# Nanobody substitutions against the antidote protein VapI

A helical glutamine, whose side chain can both donate and accept hydrogen bonds, stood out at this site on VapI, a plasmid maintenance system antidote protein from Micrococcales. The binder was a nanobody (VHH), numbered sequentially along its chain rather than by an antibody scheme.

Target sequence: MPNRNGSTLLDRTVAGEVRAEIARHRDVSVSHIAEALDIRRATLSARLNGHVPFSPSLLSDVAQLLGTSASALTARAEALIANSDRASA

Starting nanobody: EVQLVESGGGQVETGGSLRLSCQASGSVSSISMMAWFRQRPGKEREFVATILFLSGRKTYGSSVKGRFTISRDNAKSTVYLQMNSLKPEDTAVYYCYANTPEGQSWGQGTQVTVSS

This is the structural model for those sequences.
């Protein structure tokens, strides 16, 4: 079985980018997103907090609702990890 | 930037139907989703329906599920809300909403009044 706790560093970094994107939308809350996607708030919160990874489809749906894309959020997360690995200054 | 214009609002009897339209213009190729919200008298603006452009996923607020249908005309940057089995509680100003990488856009709103 792949990781049953569900979170790698990439998974947690992606969750962080989703949280950051939500914060950029002054009129959007976690509850509004959960309602707009017809999912339980607890289901969404578990992904946002990094306890469970976003599935590709859920990440894409959340990203679209936020005006962006799963590919853009994932690319931002990968860039952050790459920069952290280079943290020498 | 994206501009949104709603149409199709009006007065209808309980049990009736209305169809709202929202025409998007401007930088429409960047739109990732469109939605309908409503503001009932004395209430906060609330979610009604959304359509995600990539997946085609449609979702609905619990109070309208089964009665309202959101749809999109791919050839026109237009989204529709078919409202059936209307109730007095559906009386509200209905707003079209779109999101893009550059930010969110709202329409001016269209009044729907459902009489007893």
């Amino acid at each position: 079985m792949p990781n049953r706790n569900g979170s790698t560093l990439l998974d947690r970094t992606v969750a962080g980018e989703v949280r950051a994107e939500i914060a950029r939308h002054r009129d959007v809350s976690v509850s509004h997103i959960a309602e707009a996607l017809d999912i339980r708030r607890a289901t969404l919160s578990a992904r946002l907090n990094g306890h469970v990874p976003f599935s590709p489809s859920l990440l894409s749906d959340v990203a679209q609702l936020l005006g962006t894309s799963a590919s853009a959020l994932t690319a931002r997360a990968e860039a952050l990890i790459a920069n952290s690995d280079r943290a020498s200054a | 930037e994206v501009q949104l214009v709603e149409s199709g609002g009006g007065q209808v009897e309980t049990g009736g139907s209305l169809r709202l339209s929202c025409q998007a213009s401007g930088s429409v190729s960047s739109i990732s989703m469109m939605a309908w919200f409503r503001q009932r008298p004395g209430k906060e603006r609330e979610f009604v329906a959304t359509i995600l452009f990539l997946s085609g996923r449609k979702t609905y607020g619990s109070s309208v599920k089964g009665r309202f249908t959101i749809s999109r005309d791919n050839a026109k940057s237009t989204v529709y809300l078919q409202m059936n089995s209307l109730k007095p509680e559906d009386t509200a100003v209905y707003y079209c909403y779109a999101n893009t990488p550059e930010g969110q856009s709202w329409g001016q709103g269209t009044q729907v009044t459902v009489s007893s």

All structures here were computed, and every outcome reflects a model's scoring of the interface rather than a measurement.

The glutamine, target Q64, shared a helix with D61 and L65 and initially met the binder's CDR1 and CDR2. CDR2 also reached target A36, L37 and D38, while CDR3 lay near the loop at target G67. Each step made substitutions in the best design so far and was compared with it.

## Step 1

The binder received M33Y, L54M, R57A and T100Y. M33 had rested against target Q64 and L65, L54 had bonded to Q64 through its backbone, and T100 had grazed G67. R57 had bonded to the target's L37 backbone and formed a salt bridge with D61.

The variant ranked far worse and could not be placed reliably. Alanine cannot replace arginine's charge or reach, though any of the substitutions may have contributed.

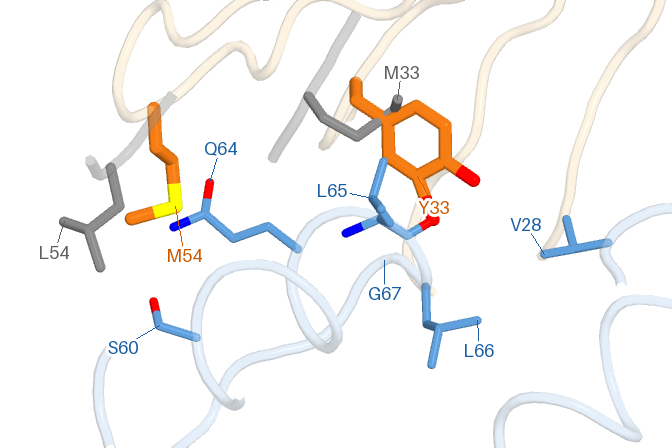
Binder M33Y and L54M near target Q64 and L65, with old side chains gray, new ones orange and target residues blue. Here and below, any dashes link polar atoms that lie close in one sampled model; some don't hold up in repeat predictions, and the text doesn't count them.

## Step 2

Next came L52D, F53Y and T59P. Binder L52 had lain against target D61, Q64 and L65, and F53's backbone had bonded to Q64. T59 had hydrogen-bonded to the target's A36 backbone and touched L37 and D38.

The set was computed to be highly unfavorable, with an uncertain binding geometry. Aspartate may have repelled target D61, and proline lacks threonine's hydroxyl.

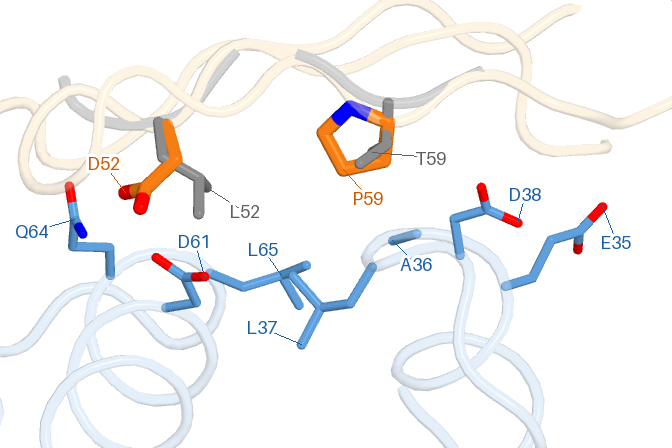
Binder L52D and T59P, overlaid on the earlier pose, near target A36, D38 and D61.

## Step 3

M33S alone shortened the binder side chain lying against target Q64 and L65.

It was predicted to boost binding and was carried forward. S33 hydrogen-bonded to the target's Q64 backbone, while binder F37, T50 and N99 gained contact with target H32, A36 and L65, respectively. A small polar residue perhaps let the surfaces settle closer.

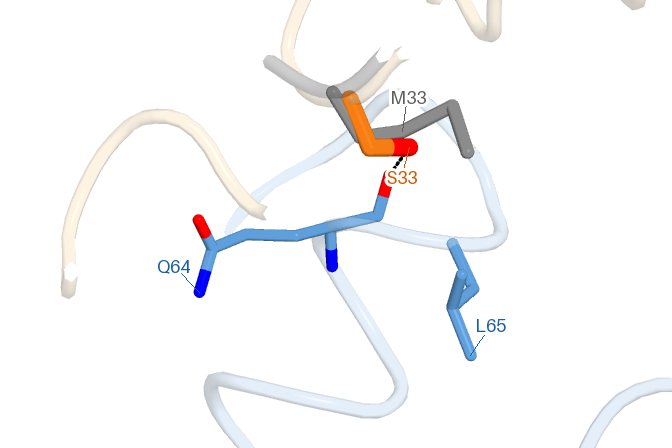
Binder M33S beside target Q64 and L65.

## Step 4

S32N, S33Y and R57Y were combined. Both binder serines had bonded to the target's Q64 backbone, and R57 had linked target L37 and D61.

The result was far inferior by the score, and no dependable pose emerged. Larger residues may have crowded the helix, and tyrosine could not supply the salt bridge.

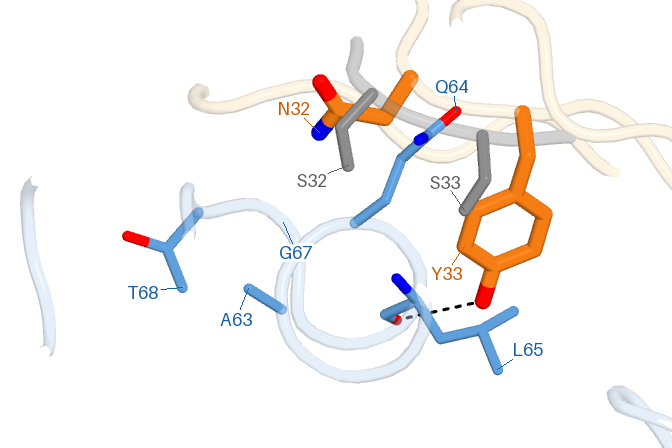
Binder S32N and S33Y near target Q64, L65 and G67.

## Step 5

This step introduced S33H, L52F, S55L and P101R. Binder S33 had bonded to target Q64 and L52 had covered the same helix, while S55 and P101 had only brushed the target.

Together they were predicted to destabilize the complex severely, leaving its arrangement unresolved. Rings at both 33 and 52 may have been too bulky beside target L65.

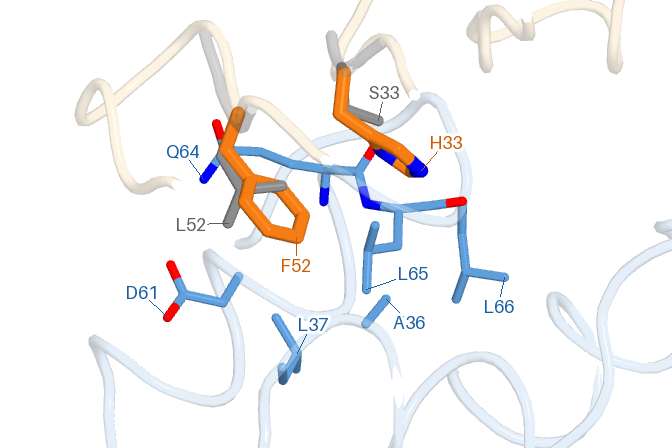
Binder L52F and S33H, overlaid on the earlier pose, near target Q64 and L65.

## Step 6

S33D, L52W, L54P and Y97F followed. Binder S33, L52 and L54 had all engaged target Q64, whereas Y97 had skimmed D27 and V28.

The design ranked much worse and lacked a trustworthy pose. Tryptophan's bulk and proline's missing backbone NH were plausible causes, but neither was isolated here.

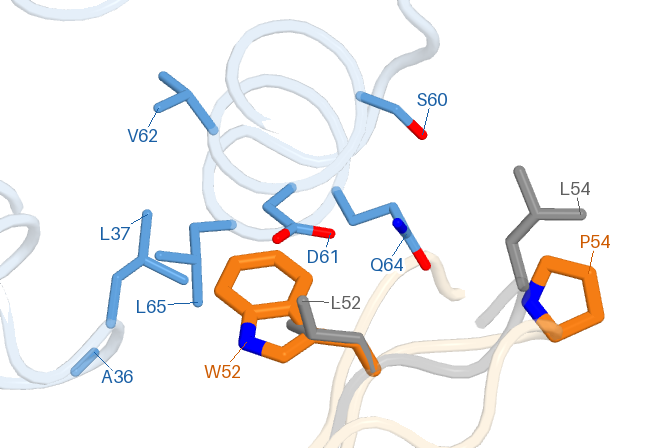
Binder L52W and L54P, overlaid on the earlier pose, near target D61, Q64 and L65.

## Step 7

S32T and P101Y accompanied S33M, which restored the original methionine. The binder serines had bonded to the target's Q64 backbone, and P101 had grazed G67.

This combination was superior by the score and became the best design so far. T32 kept its bond, and M33 again met target Q64 and L65. Y101 formed a backbone-to-backbone hydrogen bond with target G67 and lay against T68 and S69. Binder N99 gained a bond to target H25, although some contacts elsewhere disappeared.

Replacing proline frees a backbone NH, and a tyrosine ring offers broad contact with a loop. That may explain the gain, but T32 could share the credit.

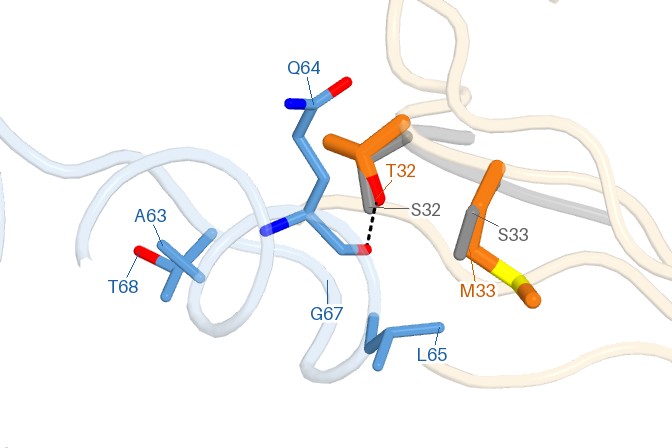
Binder S32T and S33M beside target Q64, L65 and G67.

## Step 8

The substitutions were T32S, L52W and R57V. Binder T32 had bonded to target Q64, L52 had sat against its helix, and R57 had paired with D61.

Binding was predicted to diminish sharply, and the model could not settle on a pose. Serine had worked at 32 before, so suspicion fell on the large tryptophan and the short, uncharged valine.

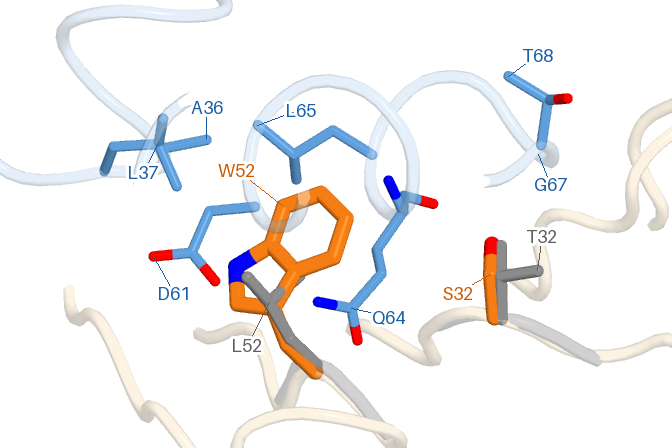
Binder L52W and T32S, overlaid on the earlier pose, near target Q64, L65 and G67.

## Step 9

T59D was tried alone. The binder threonine had bonded to the target's A36 backbone and nestled against L37 and D38.

This one change was computed to be strongly unfavorable and left the pose in doubt. Aspartate probably could not donate the hydrogen bond, and it would bring negative charge close to target D38.

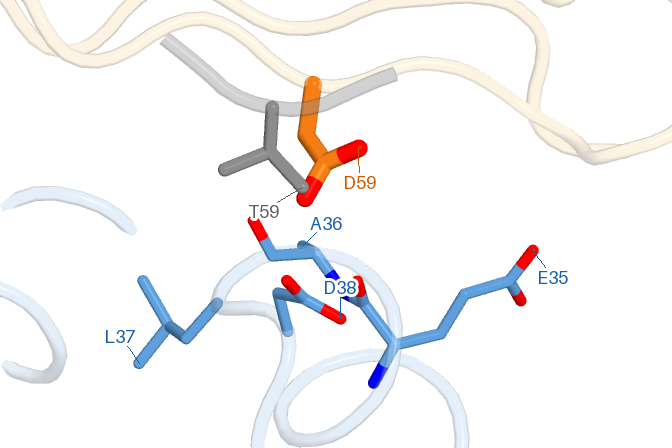
Binder T59D near target E35, A36, L37 and D38.

## Step 10

T32R, F53L and T59I came together. Binder T32 and the F53 backbone had bonded to target Q64, and T59 to A36.

The variant was much inferior by the score, with no reliable placement. Isoleucine keeps threonine's branching without its hydroxyl, consistent with a need for that group at 59, though the other substitutions clouded the inference.

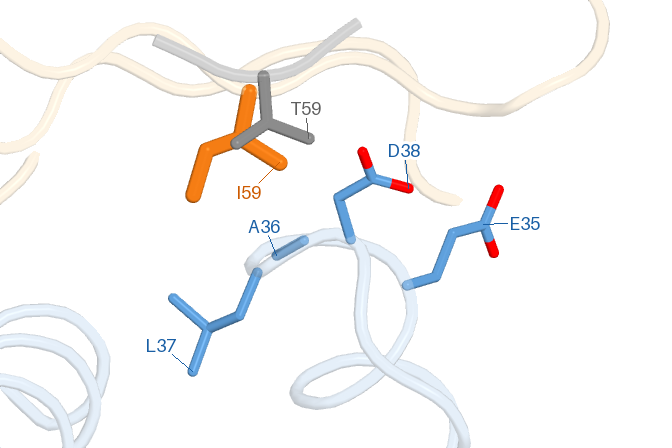
Binder T59I near target A36, L37 and D38.

## Step 11

This step made M33F, L52I, F53L and S55A. Binder M33 and L52 had touched target Q64 and L65, the F53 backbone had bonded to Q64, and S55 had bonded to D61.

A large destabilization was predicted, and the geometry was uncertain. Positions 33 and 52 stayed hydrophobic, so altered shape may have mattered.

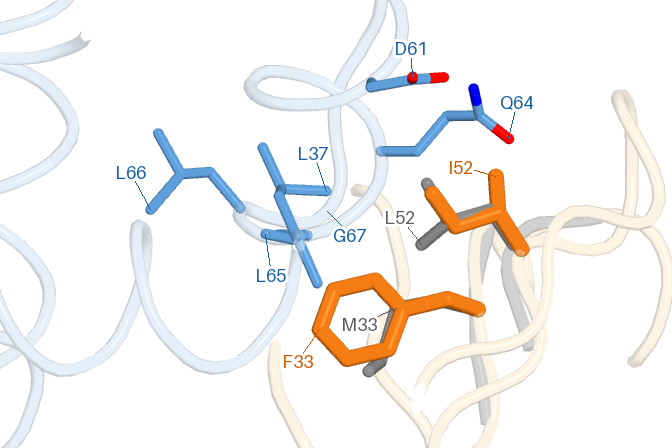
Binder L52I and M33F, overlaid on the earlier pose, near target Q64 and L65.

## Step 12

L54P alone replaced a binder residue that had touched target Q64 and bonded to it through the backbone.

It ranked far worse. P54 scarcely reached Q64, and binder F53 and S55 lost their bonds to target Q64 and D61. New contacts from binder N99 and W106 did not compensate. Proline cannot donate a backbone hydrogen bond, and its rigidity probably distorted the neighboring loop.

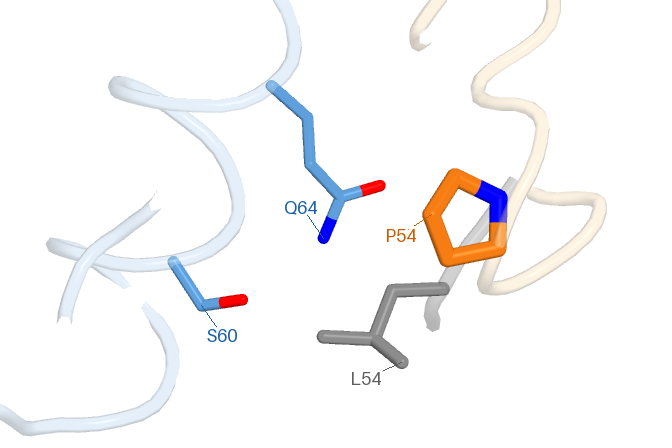
Binder L54P beside target S60 and Q64.

## Step 13

S55G removed the binder hydroxyl that had bonded to target D61.

The score was essentially unchanged, and the substitution was not kept. G55 made no lasting contact, and binder T50 and L54 lost side contacts with target A36 and Q64. The serine's bond seemed dispensable, perhaps because binder R57 still engaged D61.

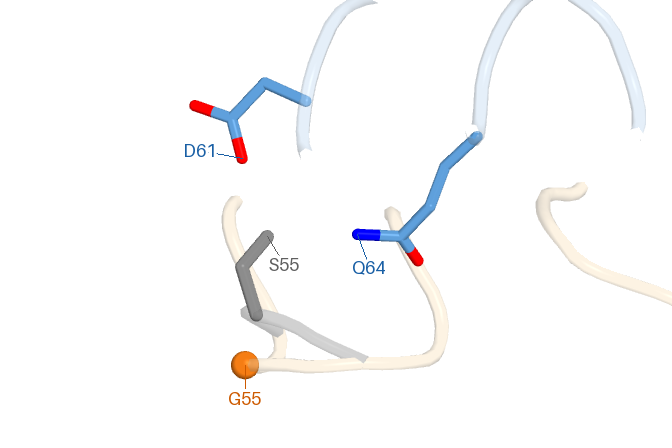
Binder S55G near target D61 and Q64.

## Step 14

T32I, N99P and T100D were applied. Binder T32 had bonded to the target's Q64 backbone, N99 had bonded to H25 and the L65 backbone, and T100 had brushed G67.

They were predicted to diminish binding greatly. I32 still touched target Q64 and G67, P99 met L66 and G67, and D100 made only glancing contact. The hydrogen bonds from 32 and 99 were gone, suggesting that nonpolar contact was a poor replacement.

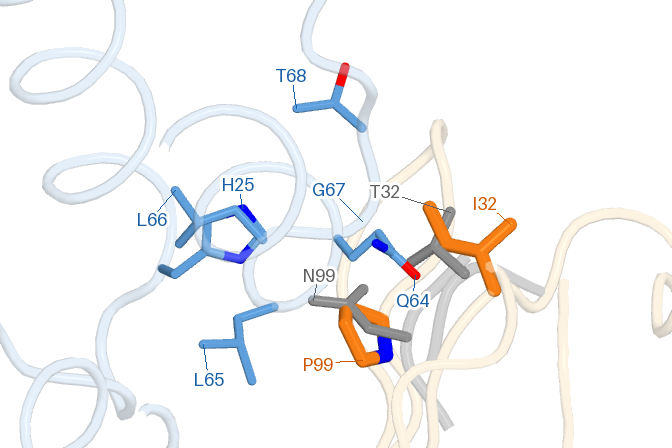
Binder N99P and T32I near target H25, Q64, L65 and G67.

## Step 15

The binder took S30T, G56N, T100S and Q104P. S30 and G56 had made no persistent contact, while T100 and Q104 had grazed target G67 and H25, respectively.

The set was computed to be favorable and was carried forward. S100 still brushed target G67, and the other new residues had no consistent partners. The contacts did not explain the improvement.

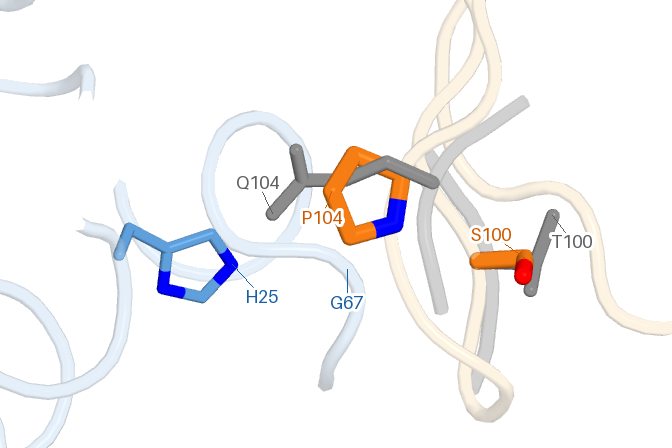
Binder T100S and Q104P near target H25 and G67.

## Step 16

M33I, F53Q and R57Y were tested. Binder M33 had lain against target Q64 and L65, the F53 backbone had bonded to Q64, and R57 had engaged L37 and D61.

The design ranked much worse. I33 and Q53 preserved their predecessors' contacts, and Y57 still bonded to target L37, but the D61 salt bridge vanished. That loss was a likely contributor, alongside contacts lost by binder T50, L52 and N99.

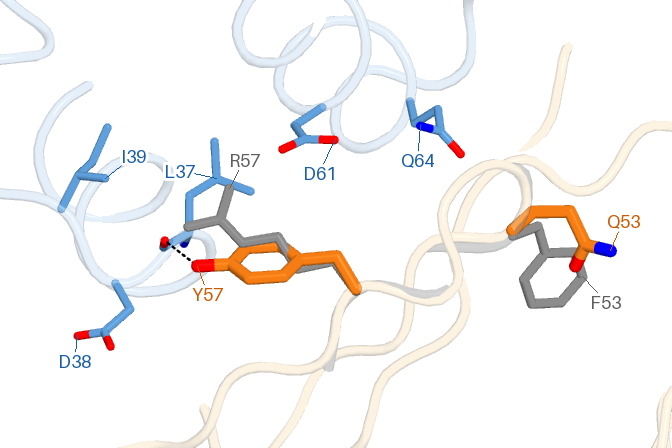
Binder R57Y and F53Q near target L37, D61 and Q64.

## Step 17

L52R, S55N and S100T were combined. Binder L52 had covered target D61, Q64 and L65, S55 had bonded to D61, and S100 had skimmed G67.

The predicted complex was greatly destabilized, with no convincing pose. Despite the nearby acid, a long charged residue may have fitted poorly in leucine's place.

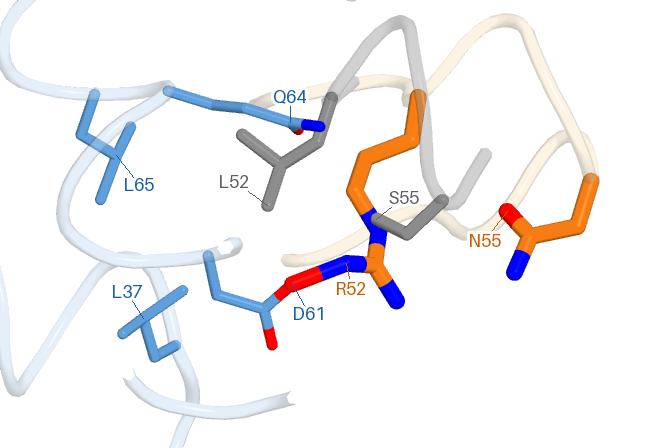
Binder L52R and S55N, overlaid on the earlier pose, near target D61, Q64 and L65.

## Step 18

This step made T50W, R57D and Y101K. Binder T50 had touched target A36, R57 had paired with D61, and Y101 had met G67 and T68.

The outcome was far inferior by the score, and the pose was undetermined. Reversing the charge facing target D61 probably hurt, as may crowding at A36 and loss of the tyrosine ring.

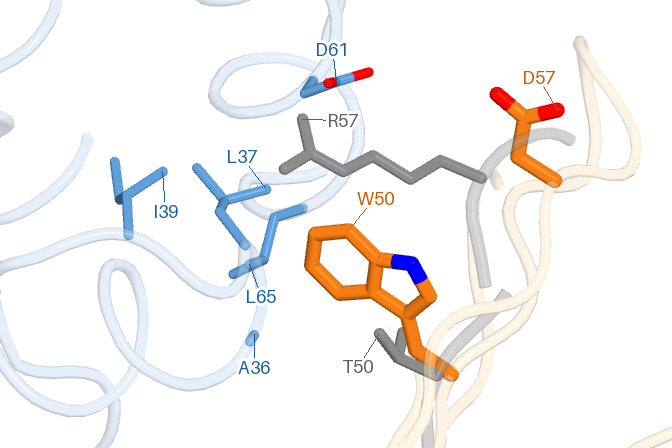
Binder T50W and R57D near target A36, L37 and D61.

## What this target wants from a binder

The best design overall came from step 15. It ranked far better than the start, had a confidently predicted interface, and carried S30T, S32T, G56N, T100S, P101Y and Q104P.

Final nanobody: EVQLVESGGGQVETGGSLRLSCQASGSVSTITMMAWFRQRPGKEREFVATILFLSNRKTYGSSVKGRFTISRDNAKSTVYLQMNSLKPEDTAVYYCYANSYEGPSWGQGTQVTVSS

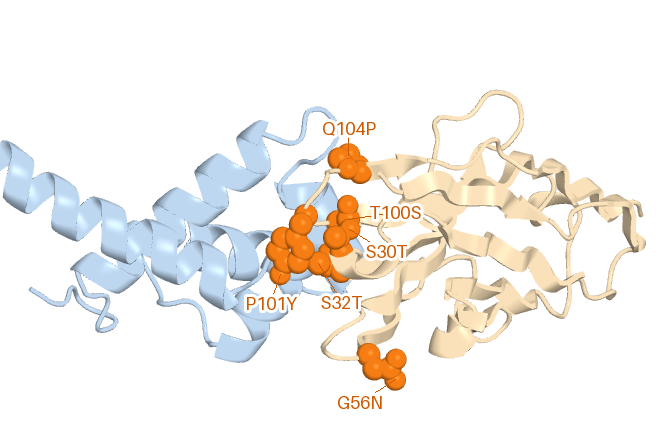
The final complex, with the target pale blue, the binder pale orange and side chains that differ from the start as orange spheres.

The predictions favored surrounding target Q64 with hydrogen bonds, from a small hydroxyl residue at binder 32 and the backbones of 53 and 54. Beside it, they favored leucine at binder 52 and methionine or serine at 33.

Toward the acidic side, the preferred binder residues were R57, pairing with target D61, and T59, bonding to the A36 backbone. Binder F47 against target E35 and A36, and K65 paired with D38, persisted but were never varied. In CDR3, the predictions favored polar N99 and an aromatic Y101 along the target's G67 loop. Binder 55 tolerated glycine.

The clearest things to avoid were proline at binder 54 and aspartate at 59, each strongly unfavorable alone in the predictions. Rings at 33 and all replacements of L52 or R57 also ranked poorly, but only in combinations, so their individual costs remained uncertain.